Designing a minibinder against a putative ester cyclase

The target is a putative ester cyclase from Sphingosinicella soli.

Target sequence: MMDIQKANKAAFRAYLEAPIGDAAAIERYIHPDIILPPDIEGGVAGLKRLYDVYATQFEMSSAVTDLVAEDDLVMARVLTRGRHIGEYMGLPGTGRPFEVEEMLIARFVDGKQIEVWRVADRLSLFQQLGGRTEDLTHPA

Starting minibinder: MKKLSDLTVDEVIRLVAEDKGLDYEDVKKYEPYFSKDLKEFIAMAKKYKFSDKFSEEFLRYLFAFKFKIYKELNS

Folding the sequences together gives this model.
Amino acid sequence: MMDIQKANKAAFRAYLEAPIGDAAAIERYIHPDIILPPDIEGGVAGLKRLYDVYATQFEMSSAVTDLVAEDDLVMARVLTRGRHIGEYMGLPGTGRPFEVEEMLIARFVDGKQIEVWRVADRLSLFQQLGGRTEDLTHPA
Amino acid sequence: MKKLSDLTVDEVIRLVAEDKGLDYEDVKKYEPYFSKDLKEFIAMAKKYKFSDKFSEEFLRYLFAFKFKIYKELNS
């Protein structure tokens, strides 16, 4: 018998390691009433649109390097590798490889993410793509 | 040890500076790059009553990669 925390960790890994924007993974692992970070408007539909934008900017894949579960929460550390293929933060698709860490915390209900918080090391990403860090000292 | 959910962003900056053996003002100048994420995390920690251990794991990850980058840029 698999406990709830073990099942939630497996679900989070399966989602995070799926191809970005995979519709079957979103349907299986994302609750339709998911609470997303404020910069993602429109719920699941907004999330899908964001992934469509990412697909124009990057070719990438992700691997979960750490998982910690507590109650209905799972914290994940994720390593994302890819190549820069389209415009991002004022940089045209450079073809450069990149490797960036992300951290996520998700609350689960019935095997689906119902609230998520995420941070990515966007500064390191920007630098790897040839960006100048002084251009980031004035974020919006 | 004080819970993350009871701390302000400024108090977390002071704890990070102390933990890393850094001057408060050095860490403080990078606040614009992490304060939003930290505020959001603190709100989640309070809302869902994260244990101290769970919160410490997150903070260790957050400052291991973000502060390392900012420190390297400042040298």

All structures and binding effects described here are computed rather than measured.

Round 1. Together, F50M and Y61W make predicted binding stronger. In the binder's third helix, W61 keeps the tyrosine's contacts with target M75, R77 and M103 and extends to D66, V68 and A76. In the preceding loop, M50 rests on target L73 and I105, as the phenylalanine did. The broad indole ring, covering more of the target's strands, is the likelier source of the gain, though neither mutation is tested alone. This variant becomes the current lead.

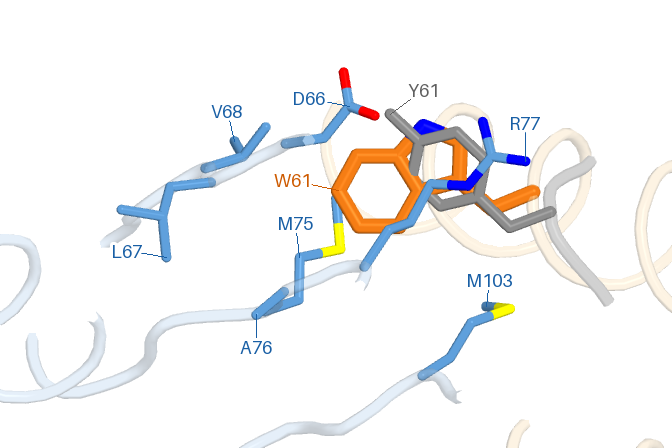
Y61W, with the old side chain in gray, the new one in orange and target residues, including D66, V68, M75, R77 and M103, in blue. In every panel, a dashed line is a polar contact in that particular model; the text counts only contacts that most of the models share.

Round 2. Our model suggests that E57Q and L62M, both in the third helix, enhance recognition of the target. Q57 still lies against target M75 and M62 against target M103, while a salt bridge from binder K68 to target D121 disappears. These contacts do not explain the gain, although a neutral amide may sit more comfortably than a carboxylate beside a methionine. Both mutations are carried forward.

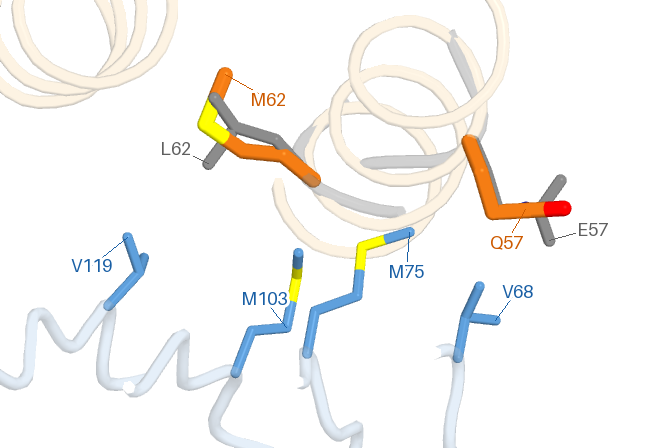
E57Q and L62M near target V68, M75, M103 and V119.

Round 3. The binder is modified through E40D, F54S, F58Q and L73F, and its predicted affinity falls. In the third helix, S54 gains a hydrogen bond to target E70 but gives up packing on V68, A69 and L73, and Q58 loses target I105 and W117. The shorter D40, in the second helix, no longer hydrogen-bonds to target W117, and binder F73 trades target L123 and T133 for Q127. Stripping two aromatic rings from a hydrophobic surface is plausibly the main cost. The current lead stays.

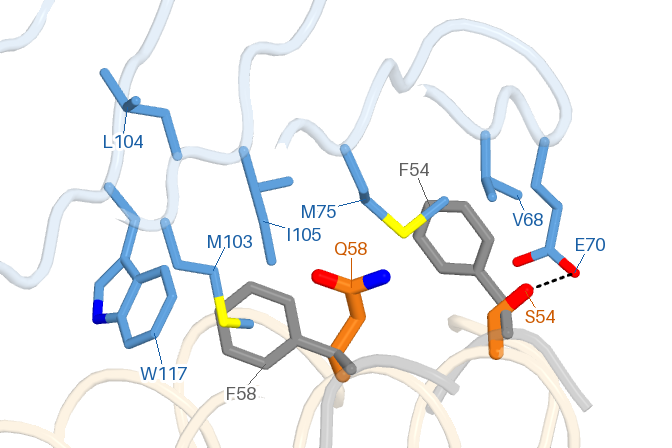
F54S and F58Q with target V68, E70, M75, M103, I105 and W117.

Round 4. With Y33W and K66Q, predicted binding comes out weaker than for the current lead. W33, in the second helix, keeps target L123 and adds L136 and P139 near the target's C-terminus. Binder position 66 only grazes target V119 with either side chain. The contacts offer no clear reason for the decline, a reminder that touching more residues need not help. Both mutations are dropped.

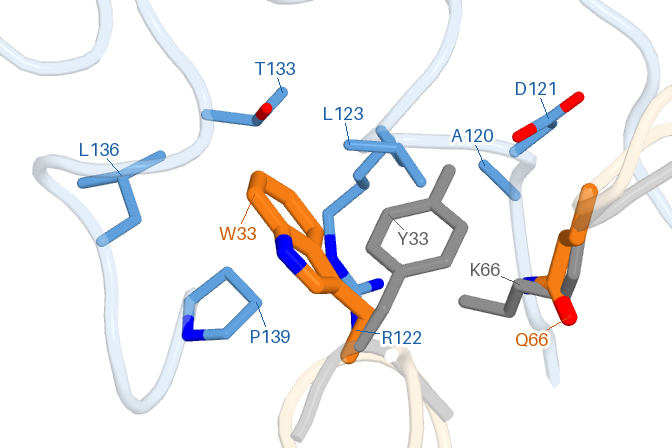
Y33W and K66Q near target L123, L136 and P139, with the old binder laid onto the new pose.

Round 5. M50D and S51Y make predicted binding much weaker, and the model can no longer place the binder reliably. In the current lead, these loop residues do complementary jobs: M50 covers target L73 and I105, while S51 forms hydrogen bonds with target E70, one involving the backbone. Aspartate would put a charge against hydrophobic side chains, and tyrosine would hold its hydroxyl far from where serine does. Either could be responsible, and neither is kept.

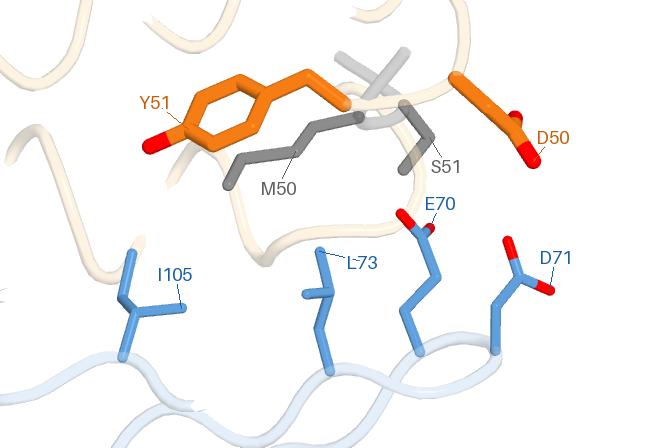
M50D and S51Y beside target E70, L73 and I105, with the variant laid onto the earlier design's pose.

Round 6. The model suggests that F41I and W61H hinder recognition of the target. H61 gains a hydrogen bond to target R77 but loses V68, M75 and A76. In the second helix, I41 touches target W117 where the phenylalanine touched I105. The new polar contact probably fails to repay the lost hydrophobic coverage, which fits the reading of round 1. The current lead is unchanged.

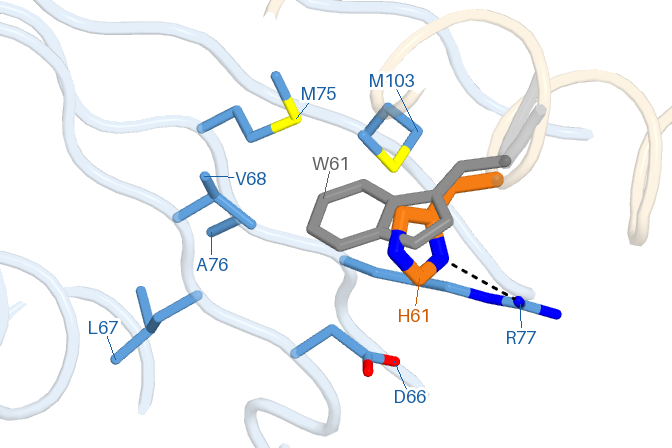
W61H with target D66, V68, M75, R77 and M103.

Round 7. D37I, F54Y, W61L and F65Y are introduced together, and predicted affinity falls sharply. No trustworthy pose emerges, so only the old contacts can guide us. Binder D37 lay against target V119, F54 and W61 shared the patch around target V68 and M75, and F65 reached target M103 and D121. Leucine would cover less than tryptophan, and the added hydroxyls may be hard to accommodate in packed sites, but the blame cannot be divided. The variant is discarded.

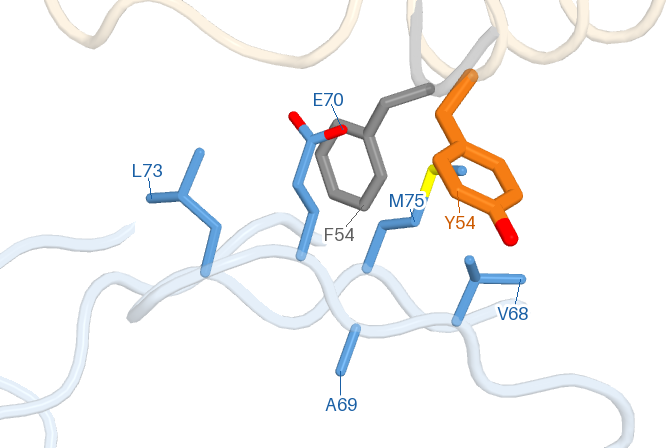
F54Y among target V68, A69, E70, L73 and M75, with the variant laid onto the earlier design's pose.

Round 8. With M44F and E56L, computed binding comes out stronger than for the current lead. F44, in the second helix, retains target I105 and W117 and now also meets E115, while binder M62 picks up target V119. Position 56 has no lasting contact before or after. A flat, rigid ring likely fills the space beside the target's tryptophan better than methionine does, though an indirect effect of L56 remains possible. Both mutations join the current lead.

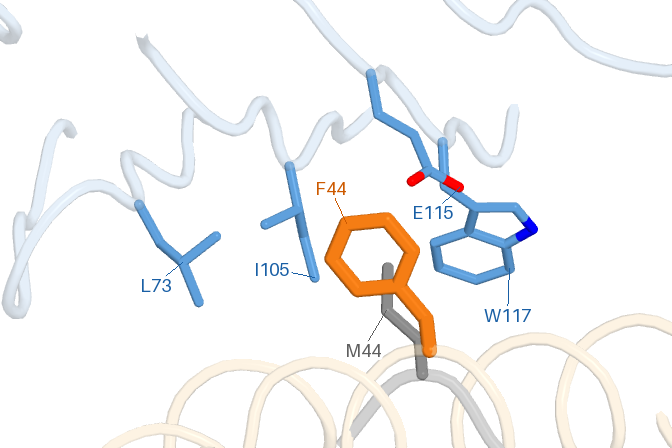
M44F with target L73, I105, E115 and W117.

Round 9. D37P and F54R make predicted binding far weaker. P37 still touches target V119, but proline lacks a backbone NH and may strain the second helix. R54 keeps target V68, E70 and M75 and loses A69 and L73. Although arginine looks like a natural partner for target E70, no salt bridge appears, and a charged side chain probably suits this largely nonpolar site poorly. Neither mutation is retained.

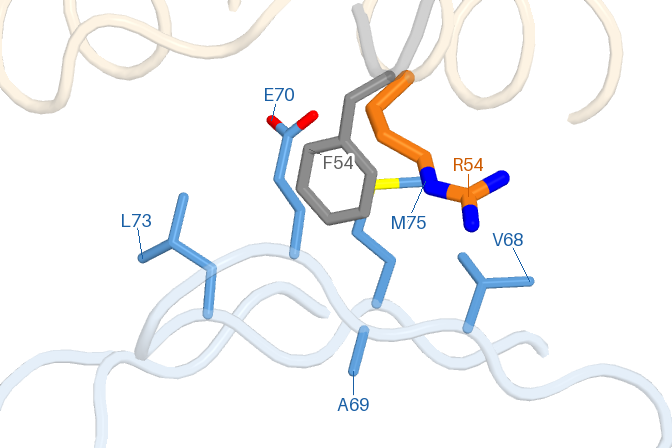
F54R with target V68, A69, E70, L73 and M75.

Round 10. Our model suggests that Y48Q and I69H have little effect on recognition of the target. At the end of the second helix, Q48 keeps target L73 and the hydrogen bond to E115, and replaces the ring's packing on R107 with hydrogen bonds. In the third helix, H69 loses the isoleucine's contact with target D121. Position 48 seems able to do its job without a ring, unless a gain and a loss cancel here. The current lead stands.

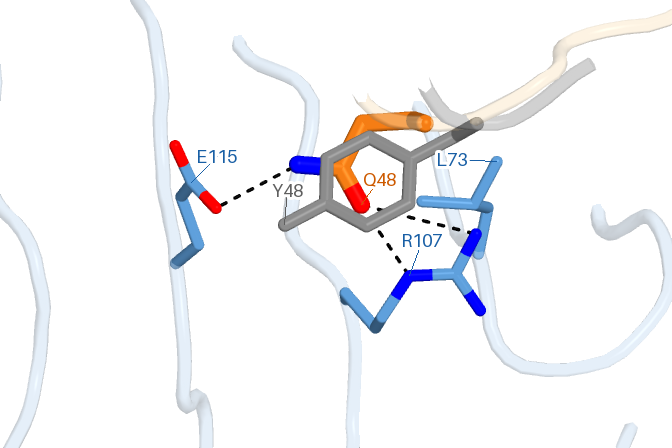
Y48Q beside target L73, R107 and E115.

Round 11. The binder receives F41L and Y48W, and its predicted affinity drops steeply. W48 reproduces the tyrosine's contacts with target L73, R107 and E115, hydrogen bond included. L41 keeps target W117 but loses I105, and binder M62 loses target V119. These modest changes do not account for so large a fall. The bulkier indole may fit awkwardly, or position 41 may prefer a ring, as round 6 also allows. Both mutations are set aside.

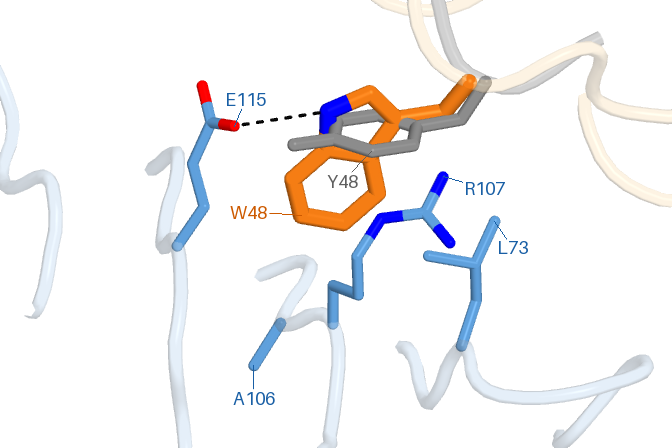
Y48W beside target L73, A106, R107 and E115.

Round 12. With E40W and M50W, predicted binding comes out much weaker than for the current lead. W40 loses both the glutamate's packing and its hydrogen bond with target W117. W50 adds that same target residue to L73 and I105, but binder F41 comes away from target I105 and W117, and binder D37 from target V119. One reading is that the large loop residue crowds the second helix just as it loses a polar anchor. The variant is not kept.

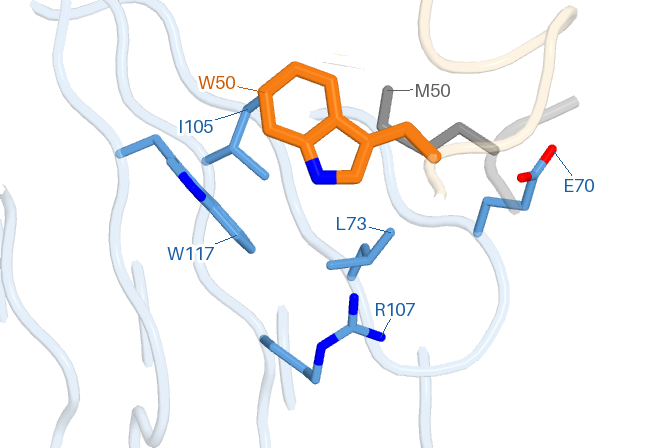
M50W with target E70, L73, I105, R107 and W117.

Round 13. I42L, F65L, K66F and E72I together make predicted binding stronger. In the third helix, L65 keeps target M103 and D121 while releasing E101 and V119, and I72 reaches target Q127, where the glutamate had no stable contact. L42 stays off the interface, and F66 only brushes target V119. Elsewhere, binder F58 gains target L104 and M62 gains target W117, though F41 loses target I105. The smaller L65 may let the helix settle more snugly, but no single mutation can be credited. All four enter the current lead.

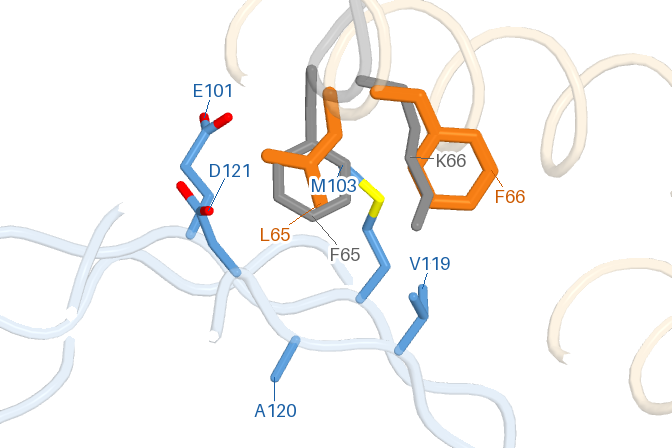
F65L and K66F near target E101, M103, V119 and D121.

Round 14. The model suggests that Y30I and Y48K leave recognition of the target essentially unchanged. Binder position 30 makes no persistent contact in either form. K48 still lies on target L73 and forms a salt bridge with E115, but it also brings a positive charge close to target R107. Attraction and repulsion may roughly offset each other. The current lead keeps both tyrosines.

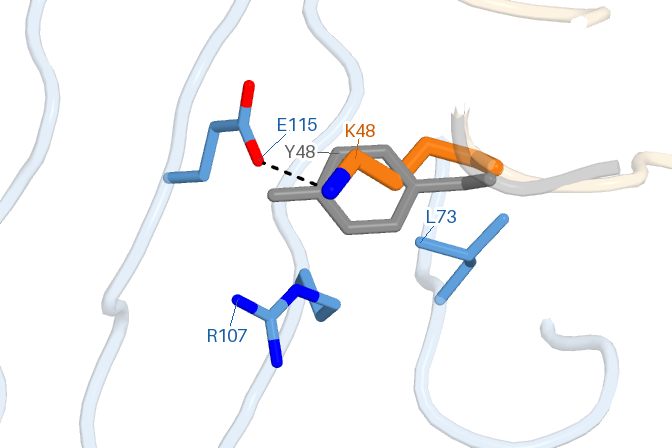
Y48K beside target L73, R107 and E115.

Round 15. Through M50Y and I72V the binder changes again, and its predicted affinity falls a long way. Y50 still contacts target L73 and I105, and V72 still contacts target Q127. The losses lie in the binder's second helix: E40's hydrogen bond to target W117, F44's packing on target I105 and K47's salt bridge to target E115. As in round 12, a side chain larger than the original phenylalanine at position 50 may be disturbing its neighbors. Neither mutation is adopted.

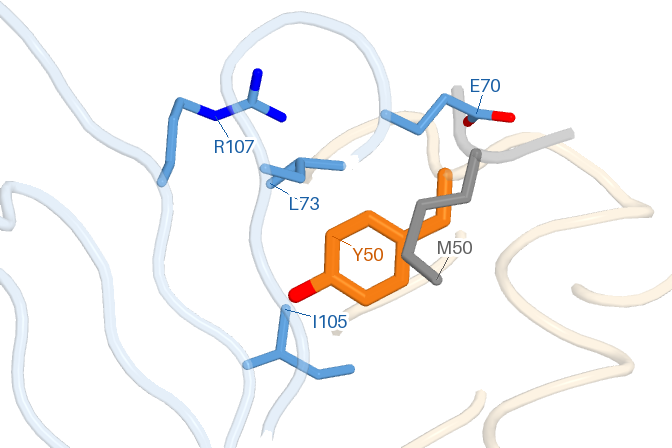
M50Y with target E70, L73, I105 and R107.

Round 16. With K20M and L38A, computed binding comes out about equal to that of the current lead. These positions, in the binder's first and second helices, make no sustained contact with the target before or after, which probably explains the flat result. The current lead is retained.

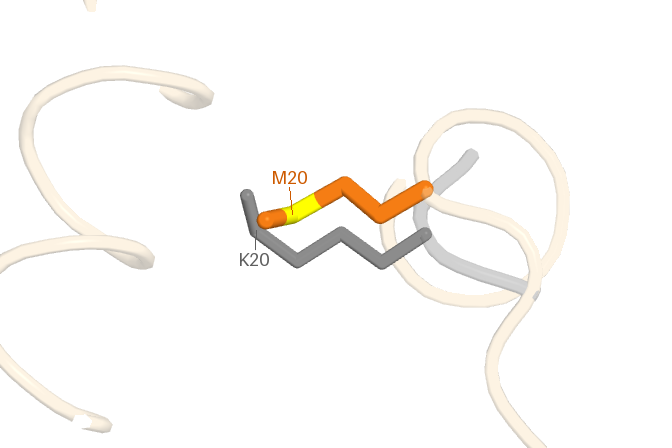
K20M, with no target residue close enough to be drawn.

Round 17. S35E and I72E make no appreciable difference to predicted binding. Binder position 35, in the second helix, remains off the interface. Restoring glutamate at position 72 removes the contact with target Q127 and places a negative charge near target D121. That this costs so little suggests that I72 was not the main source of the gain in round 13. The current lead stays as it is.

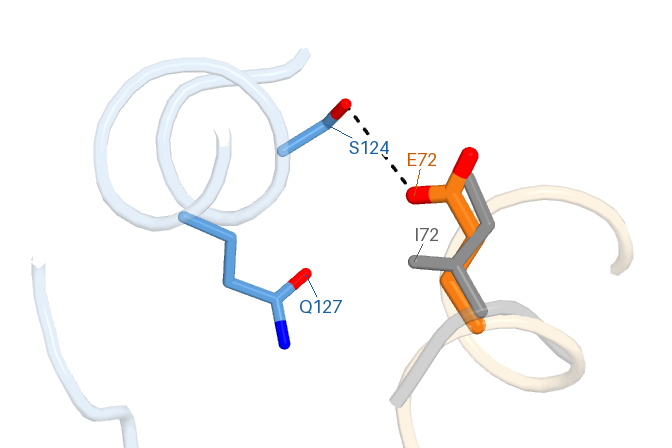
I72E near target S124 and Q127.

The best design overall is the one from round 13, which carries I42L, M44F, F50M, E56L, E57Q, Y61W, L62M, F65L, K66F and E72I. Its interface is modelled with confidence, and it is predicted to bind far better than the starting design.

Final minibinder: MKKLSDLTVDEVIRLVAEDKGLDYEDVKKYEPYFSKDLKEFLAFAKKYKMSDKFSLQFLRWMFALFFKIYKILNS

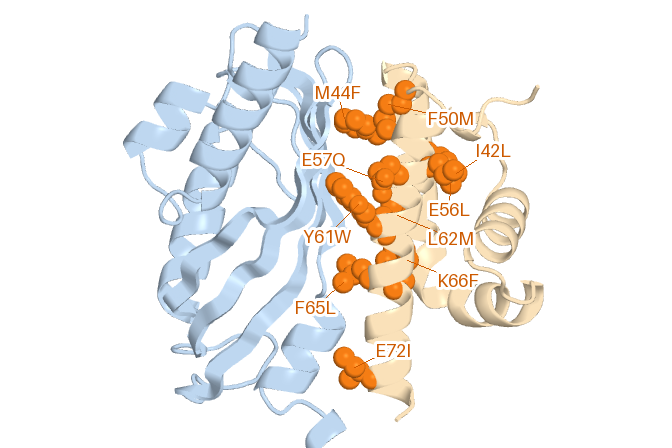
The whole final complex, with the target in pale blue, the binder in pale orange and side chains that differ from the start as orange spheres.

The predictions favor a binder that covers the target's hydrophobic strand residues V68, L73, M75, M103, I105 and W117 with well-fitted nonpolar side chains. Because mutations were tested in groups, each preference is an inference. Aromatic rings appear to carry the interface: binder F54 and F58 in the center, W61 reaching toward target D66 and R77, and F41 and F44 against target W117. Medium-sized hydrophobic residues suit the spaces around them, with methionine at binder positions 50 and 62 and leucine at 65.

Around this core, the favored designs keep polar links from binder E40 to target W117, S51 to target E70, and K47 and Y48 to target E115. Binder position 48 also appears to accept glutamine or lysine, and positions 20, 30, 35, 38, 69 and 72 tolerate some change. The predictions argue against small, polar or charged replacements for the central rings, against aspartate, tyrosine or tryptophan at position 50, and against trading broad hydrophobic coverage for an extra hydrogen bond.